Design review of a minibinder against a Sporomusaceae 3'-5' exonuclease

The starting design is a 72-residue, three-helix minibinder that sits with its second helix against a 3'-5' exonuclease from Sporomusaceae. All structures and effects on binding described here come from a computer model's assessment of the interface, and none is measured.

Target sequence: MEFVAIDFETANRDASSACALGLAIVKGGKITAKHHWLIRPPQDYFRADFTDIHGITAAAVRNCPSFKEIWPEVKPFLEGACLVAHNARFDRSVLQASLEHYGLALPAKSFFVCTLELSRHTWKLPKNNLAAVANYLDLPLQHHQAESDALACAGILLRAADYWQCTSIEGLIDKTGLRRIL

Starting design: QLSIEEALERTQDEIEYRIEELIAELGADSPRVQRITSRYWGYFYVQYKRWNMGEDEDITFDDAAADIFSDD

This is the structural model for those sequences.
Amino acid sequence: MEFVAIDFETANRDASSACALGLAIVKGGKITAKHHWLIRPPQDYFRADFTDIHGITAAAVRNCPSFKEIWPEVKPFLEGACLVAHNARFDRSVLQASLEHYGLALPAKSFFVCTLELSRHTWKLPKNNLAAVANYLDLPLQHHQAESDALACAGILLRAADYWQCTSIEGLIDKTGLRRIL
Amino acid sequence: QLSIEEALERTQDEIEYRIEELIAELGADSPRVQRITSRYWGYFYVQYKRWNMGEDEDITFDDAAADIFSDD
Repeated sequence: MEFVAIDFETANRDASSACALGLAIVKGGKITAKHHWLIRPPQDYFRADFTDIHGITAAAVRNCPSFKEIWPEVKPFLEGACLVAHNARFDRSVLQASLEHYGLALPAKSFFVCTLELSRHTWKLPKNNLAAVANYLDLPLQHHQAESDALACAGILLRAADYWQCTSIEGLIDKTGLRRIL
Repeated sequence: QLSIEEALERTQDEIEYRIEELIAELGADSPRVQRITSRYWGYFYVQYKRWNMGEDEDITFDDAAADIFSDD
């Protein structure tokens, strides 16, 4: 079981306005690494309600690298990877918009899967938001941090893989009918 | 009555459908389409992030459409 859980935070209404990125690297069915970047978004504008959610301000990222500047470090983690996120269409769109904004190529042979969709197929919970699923599975969740959210997504996928008795992403997709989000 | 999760998904899908109609009419490079697409992302970022933190606020298509398709 190998995949990369991913979570973005954004500064404003622009999908390319990533201000934080968290990754949880899973190899051999275990979380083997975790990463976090603060990112200087394209505009020096943070909406107050976005900052209320994630705690990141324009001042906090003023001297941070841009998405373009971190990309050489990030790209190797994403090449050929199954990317895992809770409500994955959102994180996929942030990634795509960021790459397009800076004229960067999409990672080759990567796709997303959604732990929101997976949770629905697996446990039949009345609520499948990230907090509810993490609480049901007794997974740690620290609010307002992209790394913590990525770690929770990795945990959800691993617990669902155990439920379905799957040892690979492909097997999990085949058993559950999860969509590959390109 | 839909669950909050179902309401979020149906609202998001309906808004996306309306954006696709605007793209067909005006083109993806239209300034109006780009503003609406940006508002769509901002609106659903807030709704899903709050919902993922455990906040259970109902949304409707009319409320989302008013925010996203406004002339402001």

Along binder helix 2, W41, Y45, V46 and W51 supply packing, while K49 reaches the target's acidic D7 and E9. Acidic residues on helix 1 pair with target R89 and R120, and D67 on helix 3 pairs with target R13. Each round alters the working design, the best so far, and is compared with it. All changes are to the binder.

Round 1. The changes are E5D+E16D+S38D+M53L. Beforehand, E5 bonds with target R120 and N128, E16 pairs with target R89, S38 hydrogen-bonds to the backbone of target R13, and M53 rests against target H144. The variant is predicted to bind more weakly and is dropped. D16 keeps its salt bridge, but D5 reaches only N128, D38 loses the hydrogen bond, and L53 only grazes the target. Any of these losses could be responsible.

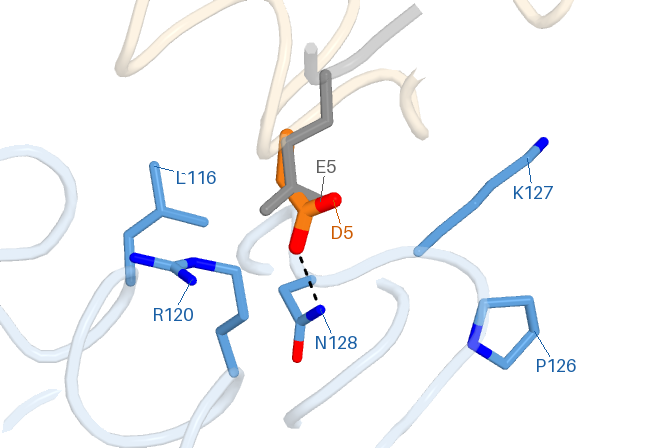
E5D beside target R120 and N128, with the old side chain gray, the new one orange and target residues blue. The close-ups each come from a single predicted structure, whose polar contacts are dashed; the text counts only contacts that most of the models share.

Round 2. Q12L replaces a helix 1 glutamine that lies against target R89. Predicted affinity decreases, so Q12 stays. Leucine still touches R89, but binder E5 loses its salt bridge to target R120. That loss may matter, as may placing a nonpolar side chain beside a charged one.

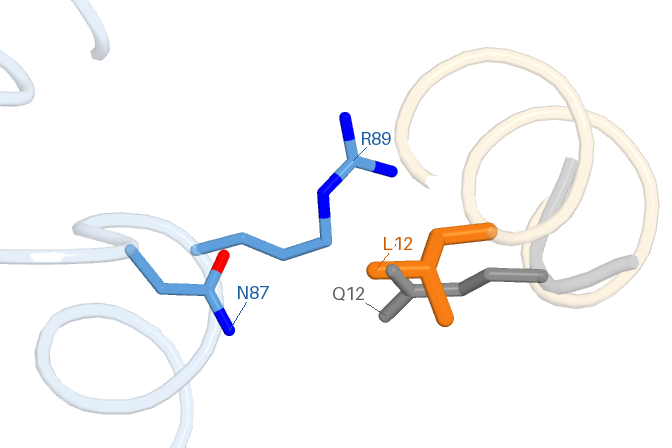
Q12L with target N87 and R89.

Round 3. E5R+S38T alters the glutamate that holds target R120 and N128 and the serine bonded to the backbone of target R13. The pair is predicted to diminish binding and is set aside. The model cannot place this binder reliably. Repulsion between the new arginine and R120 is plausible, though S38T may contribute.

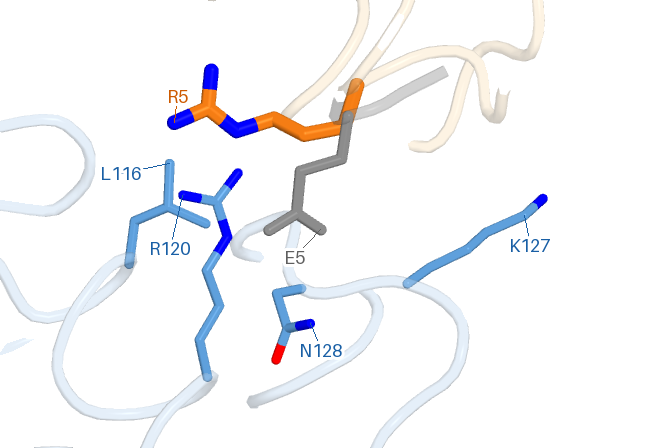
E5R with target L116, R120, K127 and N128.

Round 4. In E9I+R39K+Y45F+K49L, the first two changes replace residues touching target R120 and R13, respectively. Binder Y45 hydrogen-bonds to target E9, and K49 pairs with target D7 and E9. The result is expected to be a much weaker binder and is discarded. Its position on the target is uncertain. Removing several polar partners at once is a likely cause, but their shares cannot be separated here.

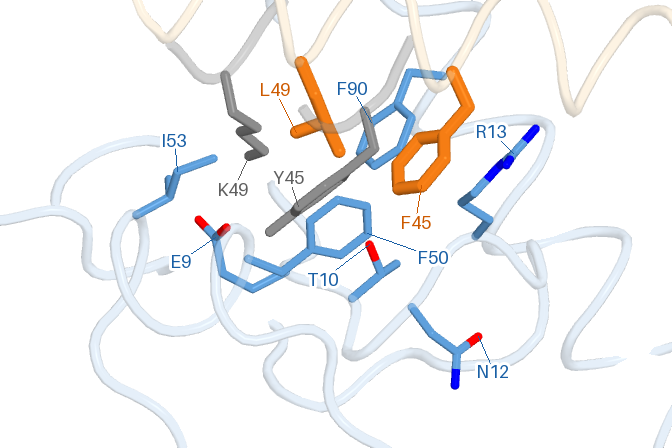
Y45F+K49L with target E9, F50, I53 and F90.

Round 5. N52R changes a helix 2 asparagine that nestles against target L130 and hydrogen-bonds to its backbone. By the model, the variant is less likely to bind, and N52 stays. Arginine gains salt bridges to target D7 and D149 but gives up the L130 hydrogen bond. A short, well-placed amide may be worth more here than extra charge pairs.

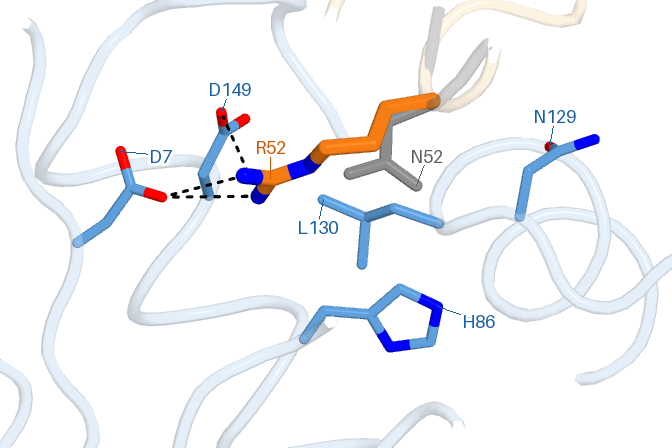
N52R with target D7, L130 and D149.

Round 6. E5D+K49E shortens the acid touching target R120 and N128 and reverses the charge facing target D7 and E9. Predicted affinity falls, and neither change is kept. D5 retains R120 but loses N128. E49 finds a hydrogen bond to target H144, yet sits near the like charge of target E9. Both repulsion and shorter reach probably count against it.

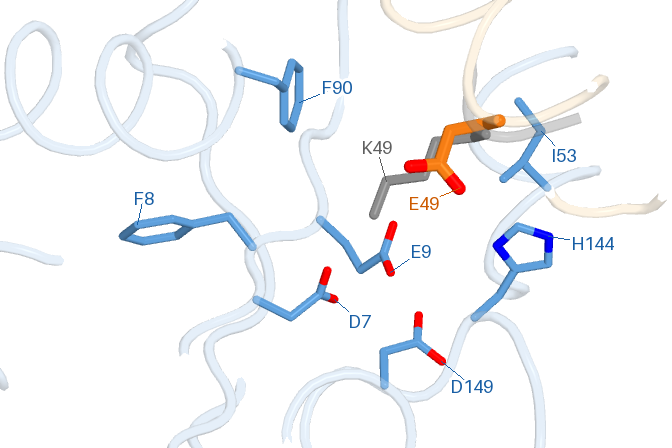
K49E with target D7, E9, I53 and H144.

Round 7. Q12Y+E16R+R50Y+D56E replaces two residues touching target R89, an arginine lying against target I53, and a loop aspartate paired with target K127. This design is predicted to bind far more weakly and is dropped. No dependable binding arrangement emerges. Repulsion between binder R16 and target R89 is one possibility, and crowding by the tyrosines is another.

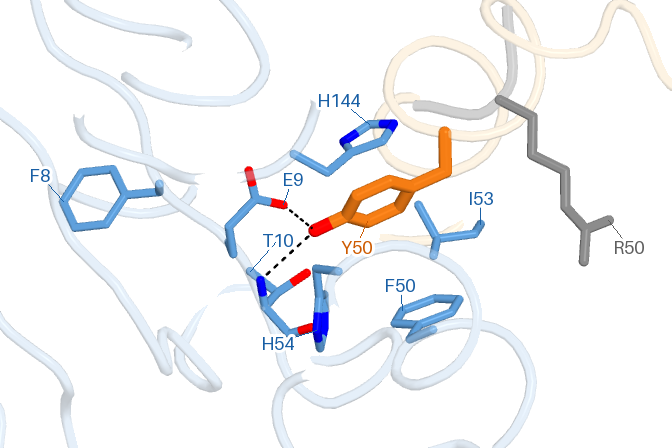
R50Y with target F50, I53 and H54.

Round 8. M53R replaces the helix 2 methionine resting against target H144. The change is predicted to boost binding and enters the working design. Arginine lies against both target H143 and H144 and hydrogen-bonds to the latter. Its long stem probably preserves methionine's packing, while its polar tip suits the histidine loop.

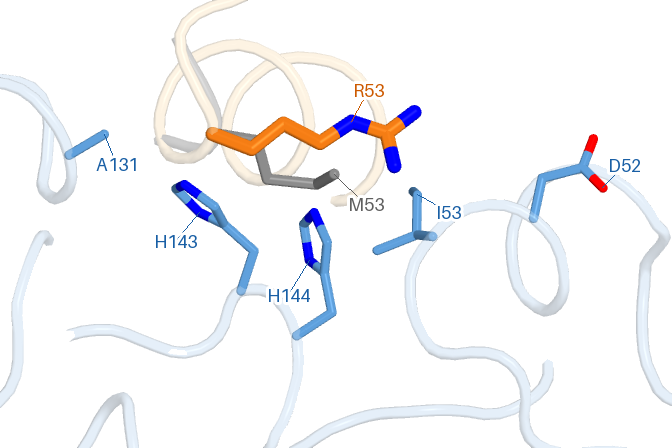
M53R with target D52, H143 and H144.

Round 9. E9D+E16D+W41F+D62E shortens the acids paired with target R120 and R89 and replaces a tryptophan touching target A15, R89, F90 and S93. Binder D62 has no lasting contact. The variant is expected to be a stronger binder, and all four changes carry forward. Both salt bridges survive, and F41 fits among target T10, R13, D14, A15, F90, S93 and V94. The smaller ring may seat better in this pocket, although its effect is not isolated.

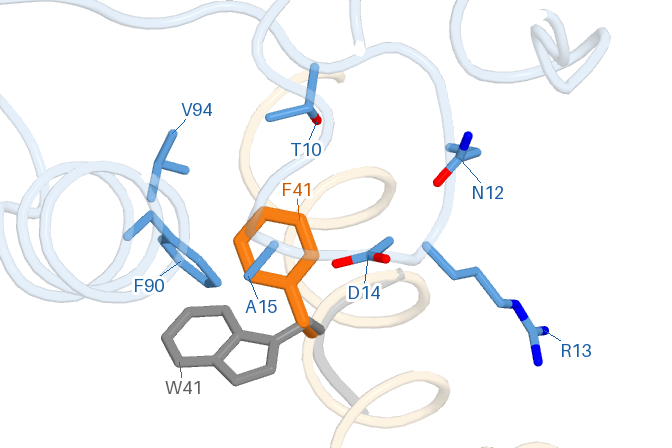
W41F with target T10, R13, A15, F90 and V94.

Round 10. Q12H+Y40S changes two residues that each hydrogen-bond to target R89 in the working design. Predicted affinity increases, and both are adopted. H12 keeps a hydrogen bond to R89 and also reaches target F90, while S40 makes no persistent contact. Histidine may help by combining a polar group with a flat ring, but the gain belongs to the pair.

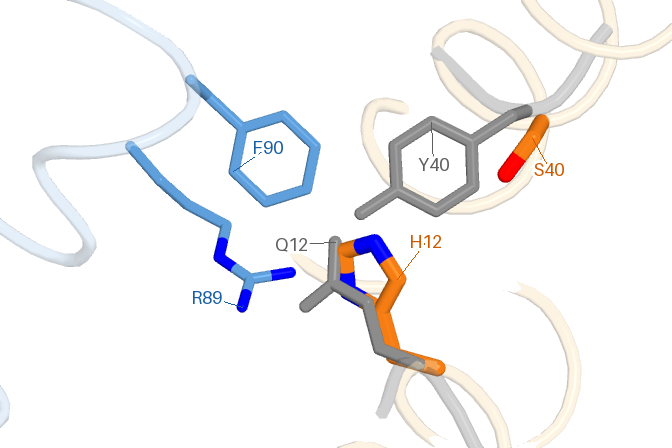
Q12H+Y40S with target R89 and F90.

Round 11. S70A alters a loop residue near the binder's C-terminus with no regular target partner. Predicted affinity is essentially unchanged, and S70 stays. Alanine has no partner either, which probably explains the result.

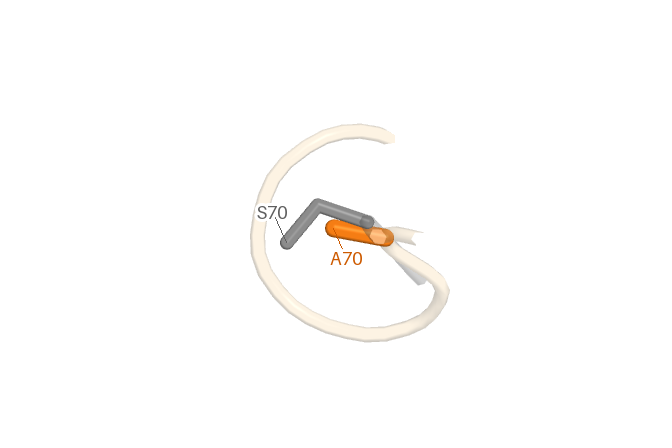
S70A, with no target residue near enough to draw.

Round 12. I15L+F44M changes a helix 1 residue outside the interface and a helix 2 ring that leans on target F90. The variant is predicted to bind about as well, so the working design stands. L15 remains out of contact, and M44 still meets F90, suggesting that a long, flexible hydrophobic side chain can stand in for the ring.

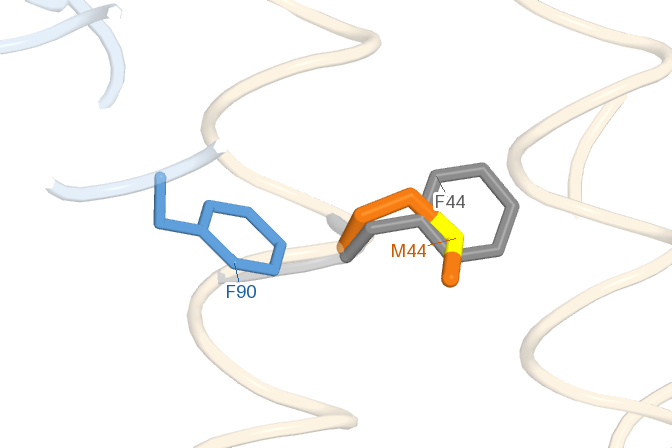
F44M with target F90.

Round 13. S38K+F44L replaces the serine bonded to the backbone of target R13 and the same ring against target F90. The pair is predicted to diminish binding and is not kept. K38 trades the backbone bond for a salt bridge with target D14, L44 loses F90, and binder D67 loses R13. The new charge pair apparently cannot offset these losses.

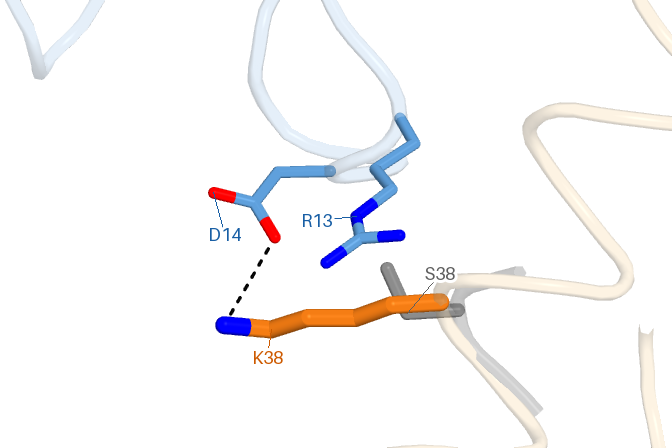
S38K with target R13 and D14.

Round 14. K49L, now alone, replaces the lysine that pairs with target D7 and E9, bonds to the backbone of target F8 and touches target I53. Predicted affinity decreases sharply, and K49 stays. Leucine keeps only the I53 contact, and binder W51 also loses its hold on target L116 and N129. As with K49E, the likely problem is leaving this acidic site without a positive partner.

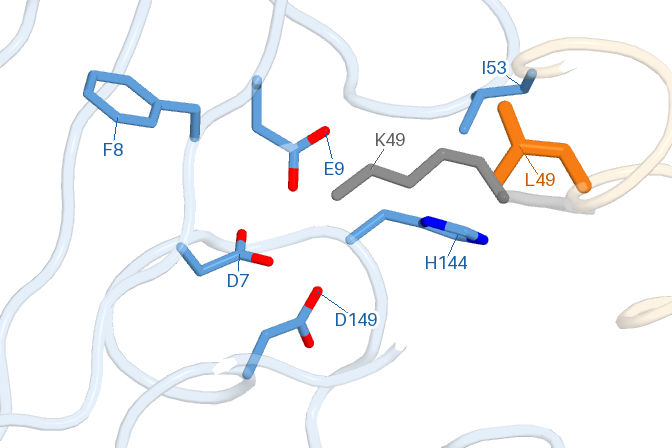
K49L with target D7, F8, E9 and I53.

Round 15. F61Y adds a hydroxyl to a helix 3 ring with no sustained target contact. The variant is expected to be neither a stronger nor a weaker binder, and F61 remains. Tyrosine also stays off the target, so its hydroxyl presumably has little to offer.

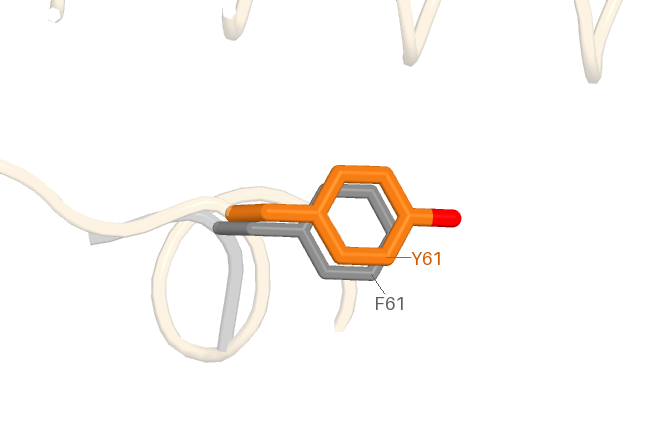
F61Y, with no target residue within drawing range.

Round 16. N52F+R53N changes the asparagine bonded to the backbone of target L130 and the arginine against target H143 and H144. By the model, this design is far less likely to bind, and it is discarded. Its placement is too uncertain to read contacts from. Phenylalanine cannot make the side-chain hydrogen bond, and asparagine may be too short for the histidines.

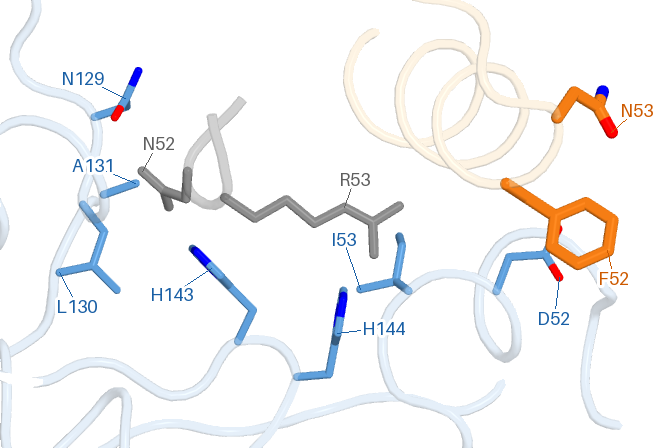
N52F+R53N laid onto the earlier design's pose, with target L130, A131, H143 and H144.

Round 17. E5F replaces the glutamate that pairs with target R120 and hydrogen-bonds to target N128. The variant is predicted to bind more weakly, so E5 stays. F5 lies against target L116 and R120 without those polar bonds, and binder D9 loses its R120 salt bridge too. Nonpolar packing seems a poor substitute for this network.

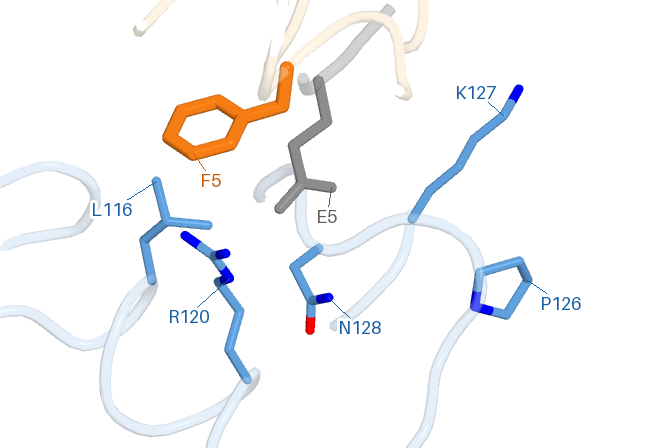
E5F with target L116, R120 and N128.

The best design overall is the one from round 10, carrying E9D+Q12H+E16D+Y40S+W41F+M53R+D62E. It is predicted to bind far more tightly than the starting design, and its interface is modelled with confidence.

Final design: QLSIEEALDRTHDEIDYRIEELIAELGADSPRVQRITSRSFGYFYVQYKRWNRGEDEDITFEDAAADIFSDD

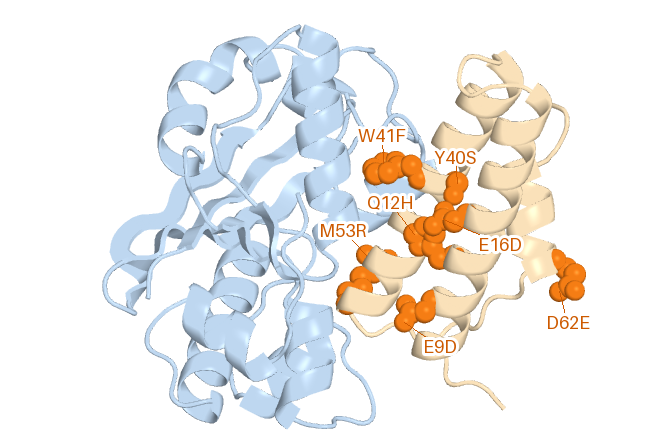
The final complex, with the target pale blue, the binder pale orange and side chains that differ from the start as orange spheres.

The predictions favor a binder whose helix 2 places a lysine at 49 against target D7 and E9, an asparagine at 52 against the backbone of target L130, and an arginine at 53 along target H143 and H144. Hydrophobic packing surrounds these polar contacts: phenylalanine at 41 and phenylalanine or methionine at 44 meet target F90, Y45 and V46 cover target F50 and I53, and W51 lies on target L116. The favored design also keeps a small serine at 38 for the backbone of target R13.

On helix 1, the predictions favor glutamate at 5, which reaches both target R120 and N128, and acids at 9 and 16, where aspartate suffices. Histidine at 12 suits target R89 and F90, though it, like F41, is tested only alongside other changes. The predictions argue against removing the positive charge at 49, facing the target's arginines with positive residues, and trading hydrogen bonds to the target backbone for new salt bridges or bulk. Isolated changes away from the interface, at 61 and 70, bring no predicted gain.